# Shaping a nanobody against the Gin protein

The target is Gin, the inhibitor of sigma-G protein from Bacillales, and the sequence used here may be a single domain of it.

Target sequence: MTSIIDRMISINNYKNKVKWCVICDQGWVEILKEAKSNKLILCCSECESTWEHPNYVHNAEKASSTDELLVEPDDDEIKHWEKYIIER

The binder is a 125-residue nanobody, a lone antibody domain with three variable loops, CDR1 to CDR3.

Starting binder: EVQLVESGGGLVQPGGSLRLSCAASGFTDDRDAIAWFRQAPGKEREGVSGIWPKDDIKYYADSVKGRFTISSDNAKNTVYLQMNSLRPEDTAVYYCARGNRRILRFYDESYYDYWGKGTLVTVSS

Modelled complex:
């Protein structure tokens, strides 16, 4: 059985983190992908603000939103953006 | 407030079939993700299958691919899990879960806000 502590750690376990969100100040902007198109996108896991490229995630004016379902990409899919990831 | 009620569990022999239903009541959004999780005695609860009805995007755990089929009937606000070729290791309490996040970590329970109470499936000879 997963403990409450393990669940809390899982909830806060952001992958492929790029920047602390400048919109909500509550979570990490991560590299994700649109499930339908497989297009990579930057998205804050807390407020769901999005950016088209890691270079723009510091800029609140370039933030947008999406109606698409976002899923975790594979390591191979994000290889060209690995240099933007702050932690593993 | 959304309430989820699972049904269709029971006792079945190996190789048999069951169909689970997850009926939702209250306000729902067609952009919600719905998933089935299961928990066997002494084990962690694990993701089994999920669906995002808006675009008919479906997921299956490797252990159930080819045997389980998820579907939705949006008019009835109900999601189904057809379980075929059941094995003793499929014995578990099956939970329906629903969440409205754009980001889906299908295996991660924390992304689902509403949970049913579960329905017991027992596969035994």

The site on the target takes in the loop from Thr66 to Glu72, the stretch from Cys43 to Glu48, and nearby residues such as Glu30, Leu32 and Lys36. Numbering runs sequentially along each chain and follows no antibody scheme.

All structures and outcomes here are model predictions, not experimental results. Each step makes replacements in the binder and is compared with the baseline, the best design up to that point.

## Step 1: Positions 33, 104 and 108

The replacements are alanine 33 to isoleucine in CDR1, plus leucine 104 to phenylalanine and aspartate 108 to valine in CDR3. Leu104 rests on the target's Leu69 and forms a backbone hydrogen bond with Leu70. The others make no lasting contact.

Introduced into this binder, the set is a predicted improvement for binding, and it becomes the baseline. Ile33 now meets Leu69, Phe104 adds Val71 to the leucine's contacts, and Val108 stays clear of the target. The pose shifts, and the binder's Arg105 gains a hydrogen bond to the target's Asn13 backbone. Fuller cover of a hydrophobic patch may explain the gain, but no single replacement can take the credit.

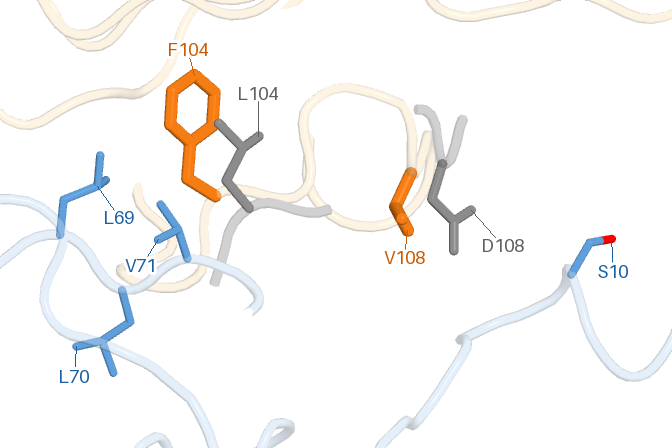
Leucine 104 to phenylalanine and aspartate 108 to valine, with the target's Leu69, Leu70 and Val71; old side chains are gray, new ones orange and target residues blue. In every panel, a dashed line is a polar contact in that particular model; only those that persist from model to model count as bonds in the text.

## Step 2: Positions 55, 57 and 104

In CDR2, aspartate 55 goes to glutamate and isoleucine 57 to leucine, alongside phenylalanine 104 to leucine. Asp55 forms a salt bridge with the target's Lys36, Ile57 leans on Leu69, and Phe104 covers Leu69 and Val71.

The combination weakens predicted affinity, so the baseline stands. Glu55 keeps the bridge and Leu104 keeps the phenylalanine's contacts. However, Leu57 only grazes Ala35 and Leu69, and the binder's Tyr59 loses touch with Val71. Looser packing is a plausible cause.

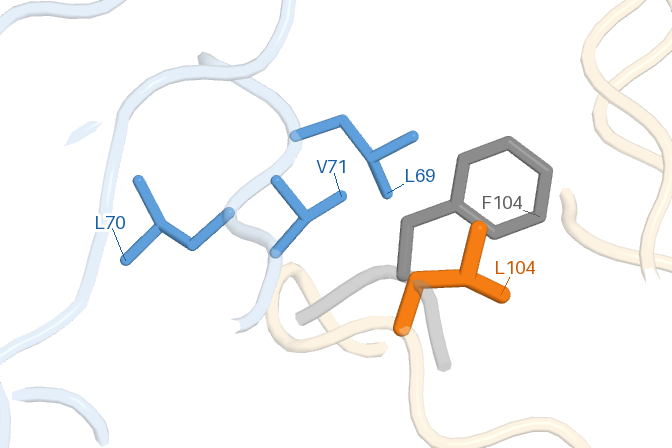
Phenylalanine 104 to leucine, with the target's Leu69, Leu70 and Val71.

## Step 3: Positions 33, 101 and 103

Here we have isoleucine 33 to leucine and, in CDR3, arginine 101 and isoleucine 103 both to asparagine. Ile33 touches the target's Leu69. Arg101 hydrogen-bonds to the Ser45 backbone and forms a salt bridge with Glu48, while Ile103 nestles against Leu32, Cys43 and Ser45.

Carrying these, the binder is predicted to be far weaker than the baseline, and they are dropped. No reliable pose emerges. Asparagine has neither arginine's charge nor isoleucine's greasy surface, and either loss could matter.

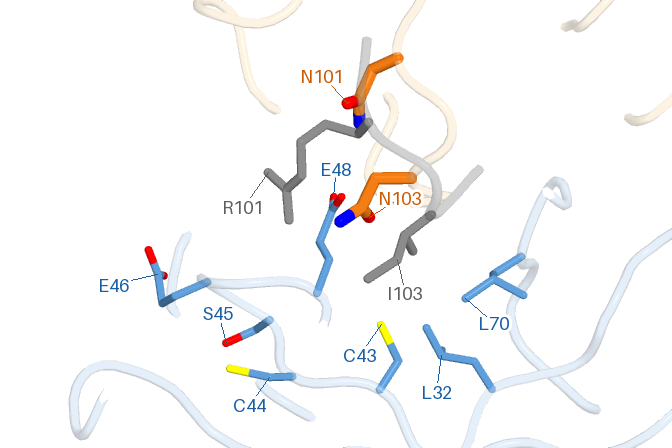
Isoleucine 103 and arginine 101 to asparagine, with the target's Leu32, Cys43, Ser45 and Glu48.

## Step 4: Position 101

The sole replacement is arginine 101 to glycine, removing the side chain that reaches the target's Ser45 and Glu48.

This variant sharply reduces modelled binding and is set aside. Gly101 merely brushes Leu69, and a new salt bridge from the binder's Arg102 to Asp67 does not compensate. The arginine's polar bonds appear important, though glycine may also make the loop floppier.

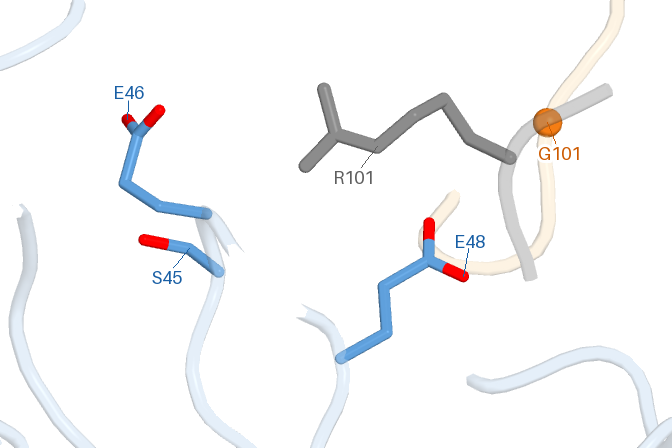
Arginine 101 to glycine, with the target's Ser45, Glu46 and Glu48.

## Step 5: Positions 57, 102, 105 and 107

This step combines isoleucine 57 to valine, arginines 102 and 105 to leucine, and tyrosine 107 to isoleucine. Ile57 touches the target's Leu69. Arg102 lies along Glu48 and Asp67, hydrogen-bonding to both and to the Leu70 backbone. Arg105 forms salt bridges with Glu30 and Glu72 and bonds to Asn13, while Tyr107 hydrogen-bonds to Glu72.

The set is a major predicted setback and is not kept. The binder cannot be placed with confidence, probably because hydrocarbon side chains offer these acidic residues no charge or hydrogen bond.

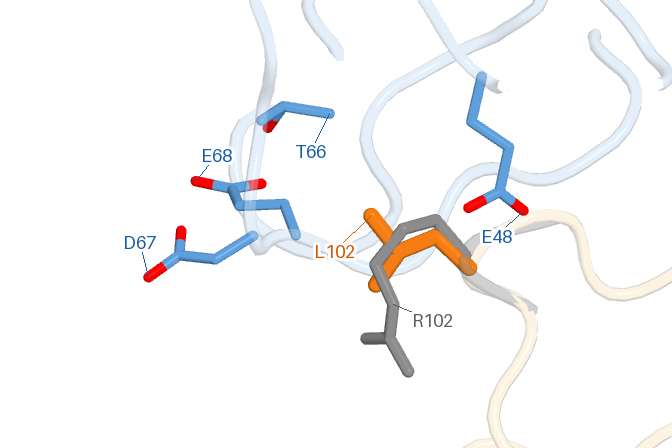
Arginine 102 to leucine, with the target's Glu48, Thr66, Asp67 and Glu68.

## Step 6: Positions 55, 59 and 107

Aspartate 55 and tyrosine 59 both go to serine, and tyrosine 107 goes to leucine. The old residues engage the target's Lys36, Val71 and Glu72, respectively.

Predicted affinity falls steeply, leaving the baseline in place. Ser55 hardly reaches Lys36, Ser59 and Leu107 have no stable partners, and the binder's Arg101 loses its bridge to Glu48. The cost may be spread across these losses.

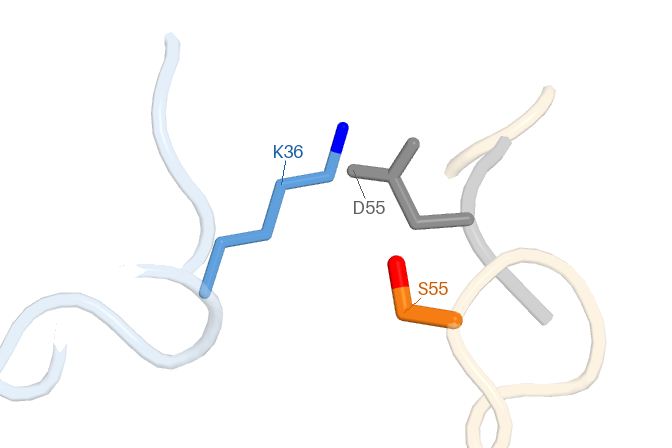
Aspartate 55 to serine, with the target's Lys36.

## Step 7: Position 104

Phenylalanine 104 to tyrosine adds a hydroxyl to the ring that sits on the target's Leu69 and Val71.

With it, the binder is expected to be much weaker than the baseline, so phenylalanine stays. The backbone bond to Leu70 survives, but the ring's packing is gone. Elsewhere, the binder's Trp52 picks up Glu68 and its Tyr107 lets go of Glu72. A hydroxyl needs room and a polar partner, and this spot may lack one or both.

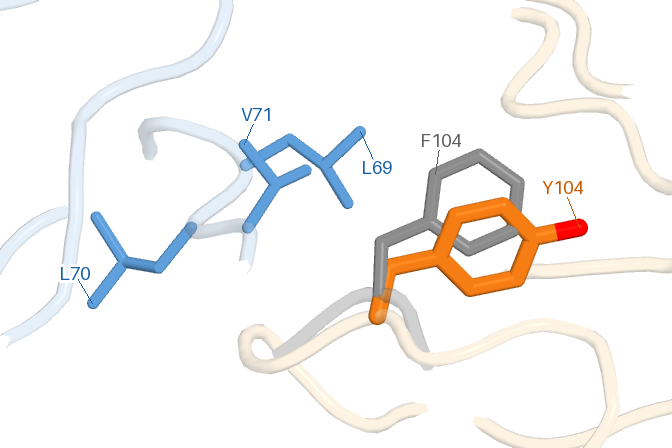
Phenylalanine 104 to tyrosine, with the target's Leu69, Leu70 and Val71.

## Step 8: Positions 33, 101 and 111

Next come isoleucine 33 to proline, arginine 101 to tyrosine and, in CDR3, tyrosine 111 to arginine. Ile33 contacts the target's Leu69, Arg101 holds Ser45 and Glu48, and Tyr111 skims Asn13.

The variant greatly reduces computed binding and is discarded. It yields no trustworthy pose. Losing Arg101 again is a likely factor, and proline could also distort CDR1.

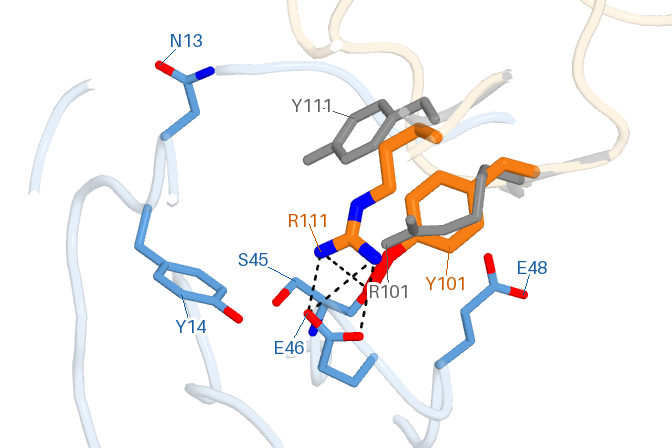
Arginine 101 to tyrosine and tyrosine 111 to arginine, with the target's Asn13, Ser45 and Glu48.

## Step 9: Positions 59, 101, 103 and 107

The replacements are tyrosine 59 to aspartate, arginine 101 to glycine, isoleucine 103 to glutamate and tyrosine 107 to phenylalanine. On the target, Tyr59 touches Val71, Arg101 holds Ser45 and Glu48, Ile103 meets Leu32, Cys43 and Ser45, and Tyr107 bonds to Glu72.

Together they are a severe setback for predicted binding and go no further. The pose is too uncertain to read. Gly101 is costly even alone, so we learn little about the rest, though extra negative charge probably suits this acidic site poorly.

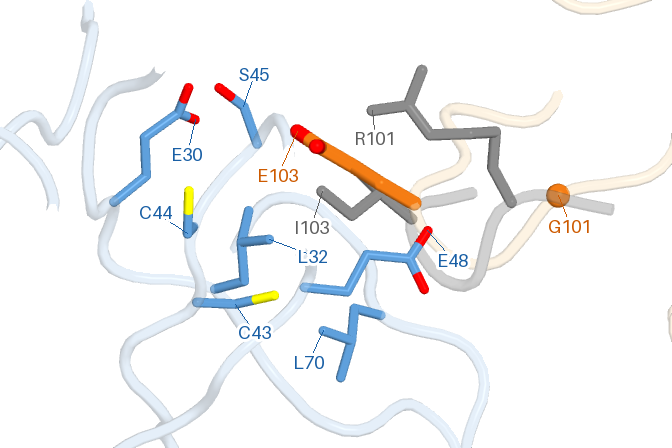
Isoleucine 103 to glutamate and arginine 101 to glycine, with the target's Leu32, Cys43, Ser45 and Glu48.

## Step 10: Positions 33, 55, 102 and 107

This step tries isoleucine 33 to asparagine, aspartate 55 to tryptophan, arginine 102 to histidine and tyrosine 107 to arginine. Ile33 meets the target's Leu69, Asp55 pairs with Lys36, Arg102 spans Glu48, Asp67 and Leu70, and Tyr107 bonds to Glu72.

Modelled affinity weakens greatly, and the baseline holds. His102 stays well connected, with hydrogen bonds to Glu48, Thr66 and Leu70. But Asn33 loses Leu69, Trp55 touches Lys36 without a salt bridge, and Arg107 scarcely reaches Glu72. The binder's Arg101 also loses its Glu48 bridge, and Arg105 its Asn13 bond. The damage seems widely distributed.

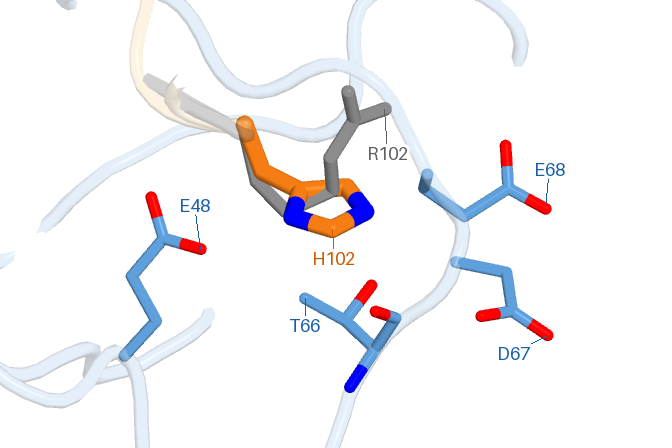
Arginine 102 to histidine, with the target's Glu48, Thr66, Asp67 and Glu68.

## Step 11: Position 102

Arginine 102 to tyrosine changes the residue lying against the target's Glu48 and Asp67 and bonded to the Leu70 backbone.

The binder is predicted to be far weaker than the baseline, and the tyrosine is not adopted. Its ring touches Glu48, Thr66, Asp67 and Glu68, and the binder's Ile103 gains Glu48. Yet the hydrogen bond to Asp67 disappears, as do the binder's Arg31 bridge to Asp67, Asp55 packing on Lys36 and Tyr59 packing on Val71. Broader contact apparently cannot replace a flexible positive side chain among these acids.

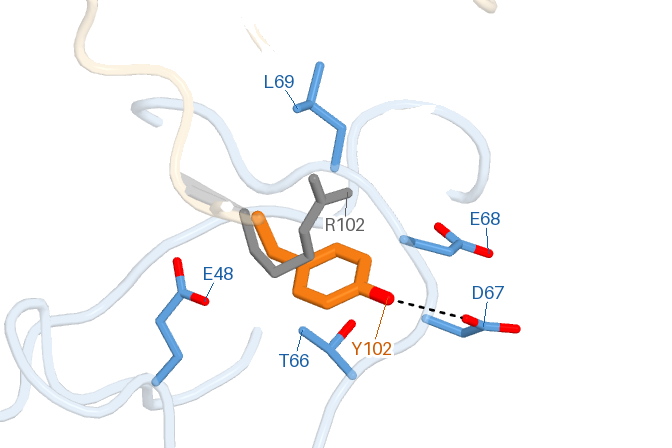
Arginine 102 to tyrosine, with the target's Glu48, Thr66, Asp67 and Glu68.

## Step 12: Position 55

Aspartate 55 to tyrosine replaces the salt-bridge partner of the target's Lys36.

The variant cuts predicted binding heavily, so aspartate remains. Tyr55 still lies against Lys36, but the charge pairing is gone and the binder's Ile57 slips off Leu69. Both the missing charge and the added bulk may contribute.

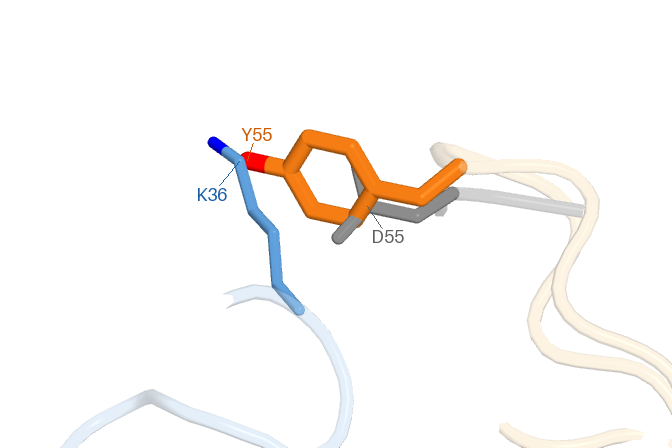
Aspartate 55 to tyrosine, with the target's Lys36.

## Step 13: Position 105

Arginine 105 to glutamate reverses the charge of the residue that links the target's Glu30, Glu72 and Asn13 backbone.

This is a large setback for computed binding and is left behind. Glu105 loses those links and sits close to the like-charged Glu72. The binder's Tyr107 releases Glu72 and Tyr59 leaves Val71, while packing on Glu48 passes from Arg102 to Arg101 and Ile103. Attraction turning into repulsion is the likely explanation.

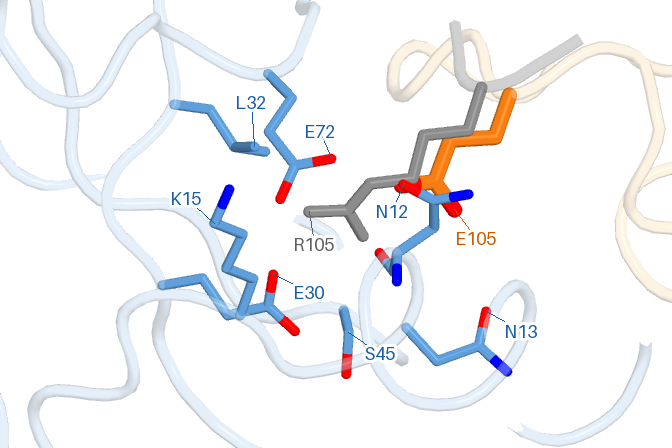
Arginine 105 to glutamate, with the target's Asn13, Glu30 and Glu72.

## Step 14: Positions 32, 54, 100 and 102

The replacements are aspartate 32 to asparagine in CDR1, lysine 54 to proline in CDR2, and asparagine 100 to arginine and arginine 102 to lysine in CDR3. Only Arg102 has steady target contacts, with Glu48, Asp67 and Leu70.

The set improves predicted affinity and becomes the baseline. Lys102 keeps the backbone bonds with Glu48 and Leu70, and now packs against Thr66 and hydrogen-bonds to its backbone. The other new residues stay off the target. The binder's Arg31 trades its Asp67 salt bridge for a bond to that residue's backbone, and Ile57 leaves Leu69. Lysine's fit, a more positive binder or a stiffer CDR2 could each help, and this step cannot separate them.

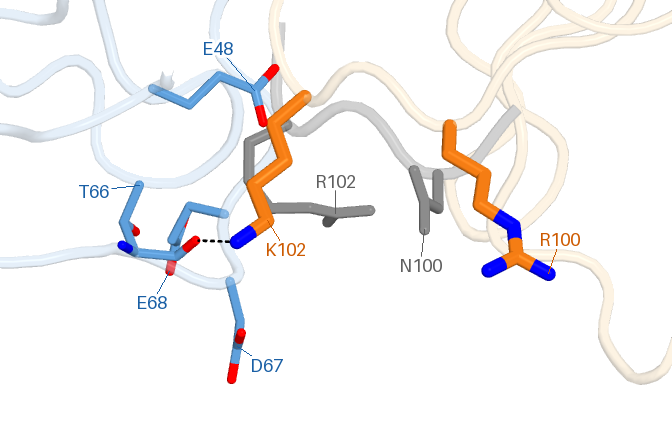
Arginine 102 to lysine and asparagine 100 to arginine, with the target's Glu48, Thr66, Asp67 and Glu68.

## Step 15: Position 99

Glycine 99 to serine alters a CDR3 residue with no lasting target contact.

Carrying serine, the binder is predicted to be stronger than the baseline, and the replacement is carried forward. Ser99 makes no steady contact either, so contacts do not explain the result. Serine is less flexible than glycine and might steady the loop.

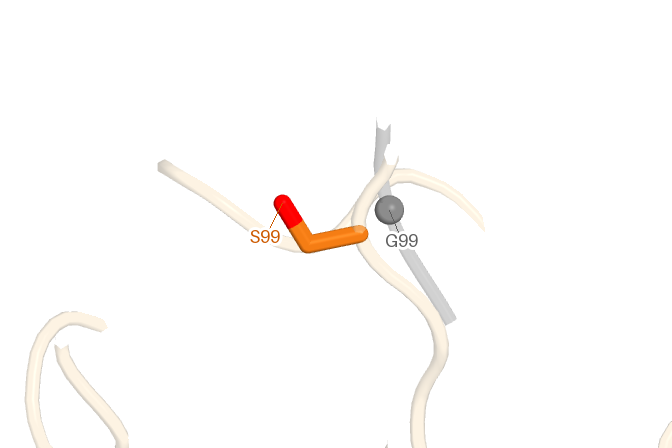
Glycine 99 to serine, with no target residue near enough to be drawn.

## Step 16: Position 104

Phenylalanine 104 to methionine swaps a ring for a flexible chain. In the current baseline, Phe104 rests on the target's Leu69 and shares a backbone bond with Leu70.

The variant does essentially nothing to predicted binding, and phenylalanine is retained. Met104 keeps those contacts and also reaches Val71, suggesting that a nonpolar side chain can serve here without being aromatic.

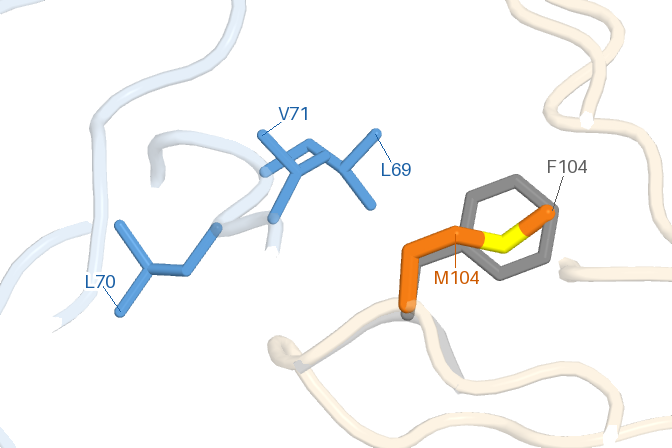
Phenylalanine 104 to methionine, with the target's Leu69, Leu70 and Val71.

## The resulting design

The best design comes from step 15 and carries Asn32, Ile33, Pro54, Ser99, Arg100, Lys102, Phe104 and Val108. Its interface is modelled with confidence, and it is predicted to bind far better than the starting binder.

Final binder: EVQLVESGGGLVQPGGSLRLSCAASGFTDDRNIIAWFRQAPGKEREGVSGIWPPDDIKYYADSVKGRFTISSDNAKNTVYLQMNSLRPEDTAVYYCARSRRKIFRFYVESYYDYWGKGTLVTVSS

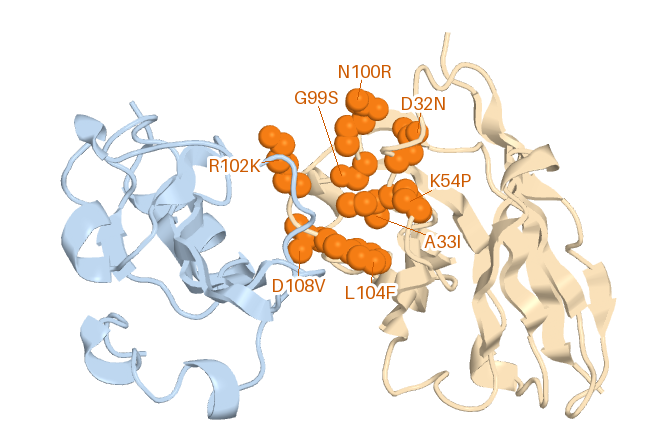
The whole final complex, with the target pale blue, the binder pale orange and side chains that differ from the start as orange spheres.

## What this target wants

The predictions favor a positively charged CDR3 with hydrophobic residues between the charges. The binder's Arg101 reaches the target's Ser45 backbone, and Arg105 pairs with Glu30 and Glu72. Position 102 does well with arginine or lysine, and in the final model Lys102 forms a salt bridge with Asp67. Backbone hydrogen bonds from positions 102 and 104 fasten the loop to the target's Leu70.

For packing, the models favor phenylalanine or methionine at 104, over the target's Leu69. The binder's Ile103 fits against Leu32, Cys43, Ser45 and Leu70, while Ile33 and Trp52 cover Leu69, Tyr59 covers Val71 and Tyr107 bonds to Glu72. None of these supporting residues is tested alone, so their individual worth is less certain.

Outside CDR3, the predictions favor an acid at 55, facing the target's Lys36. Away from the contact surface, they prefer serine to glycine at 99. They argue most clearly against glycine at 101, a negative charge at 105, and tyrosine at 55, 102 or 104.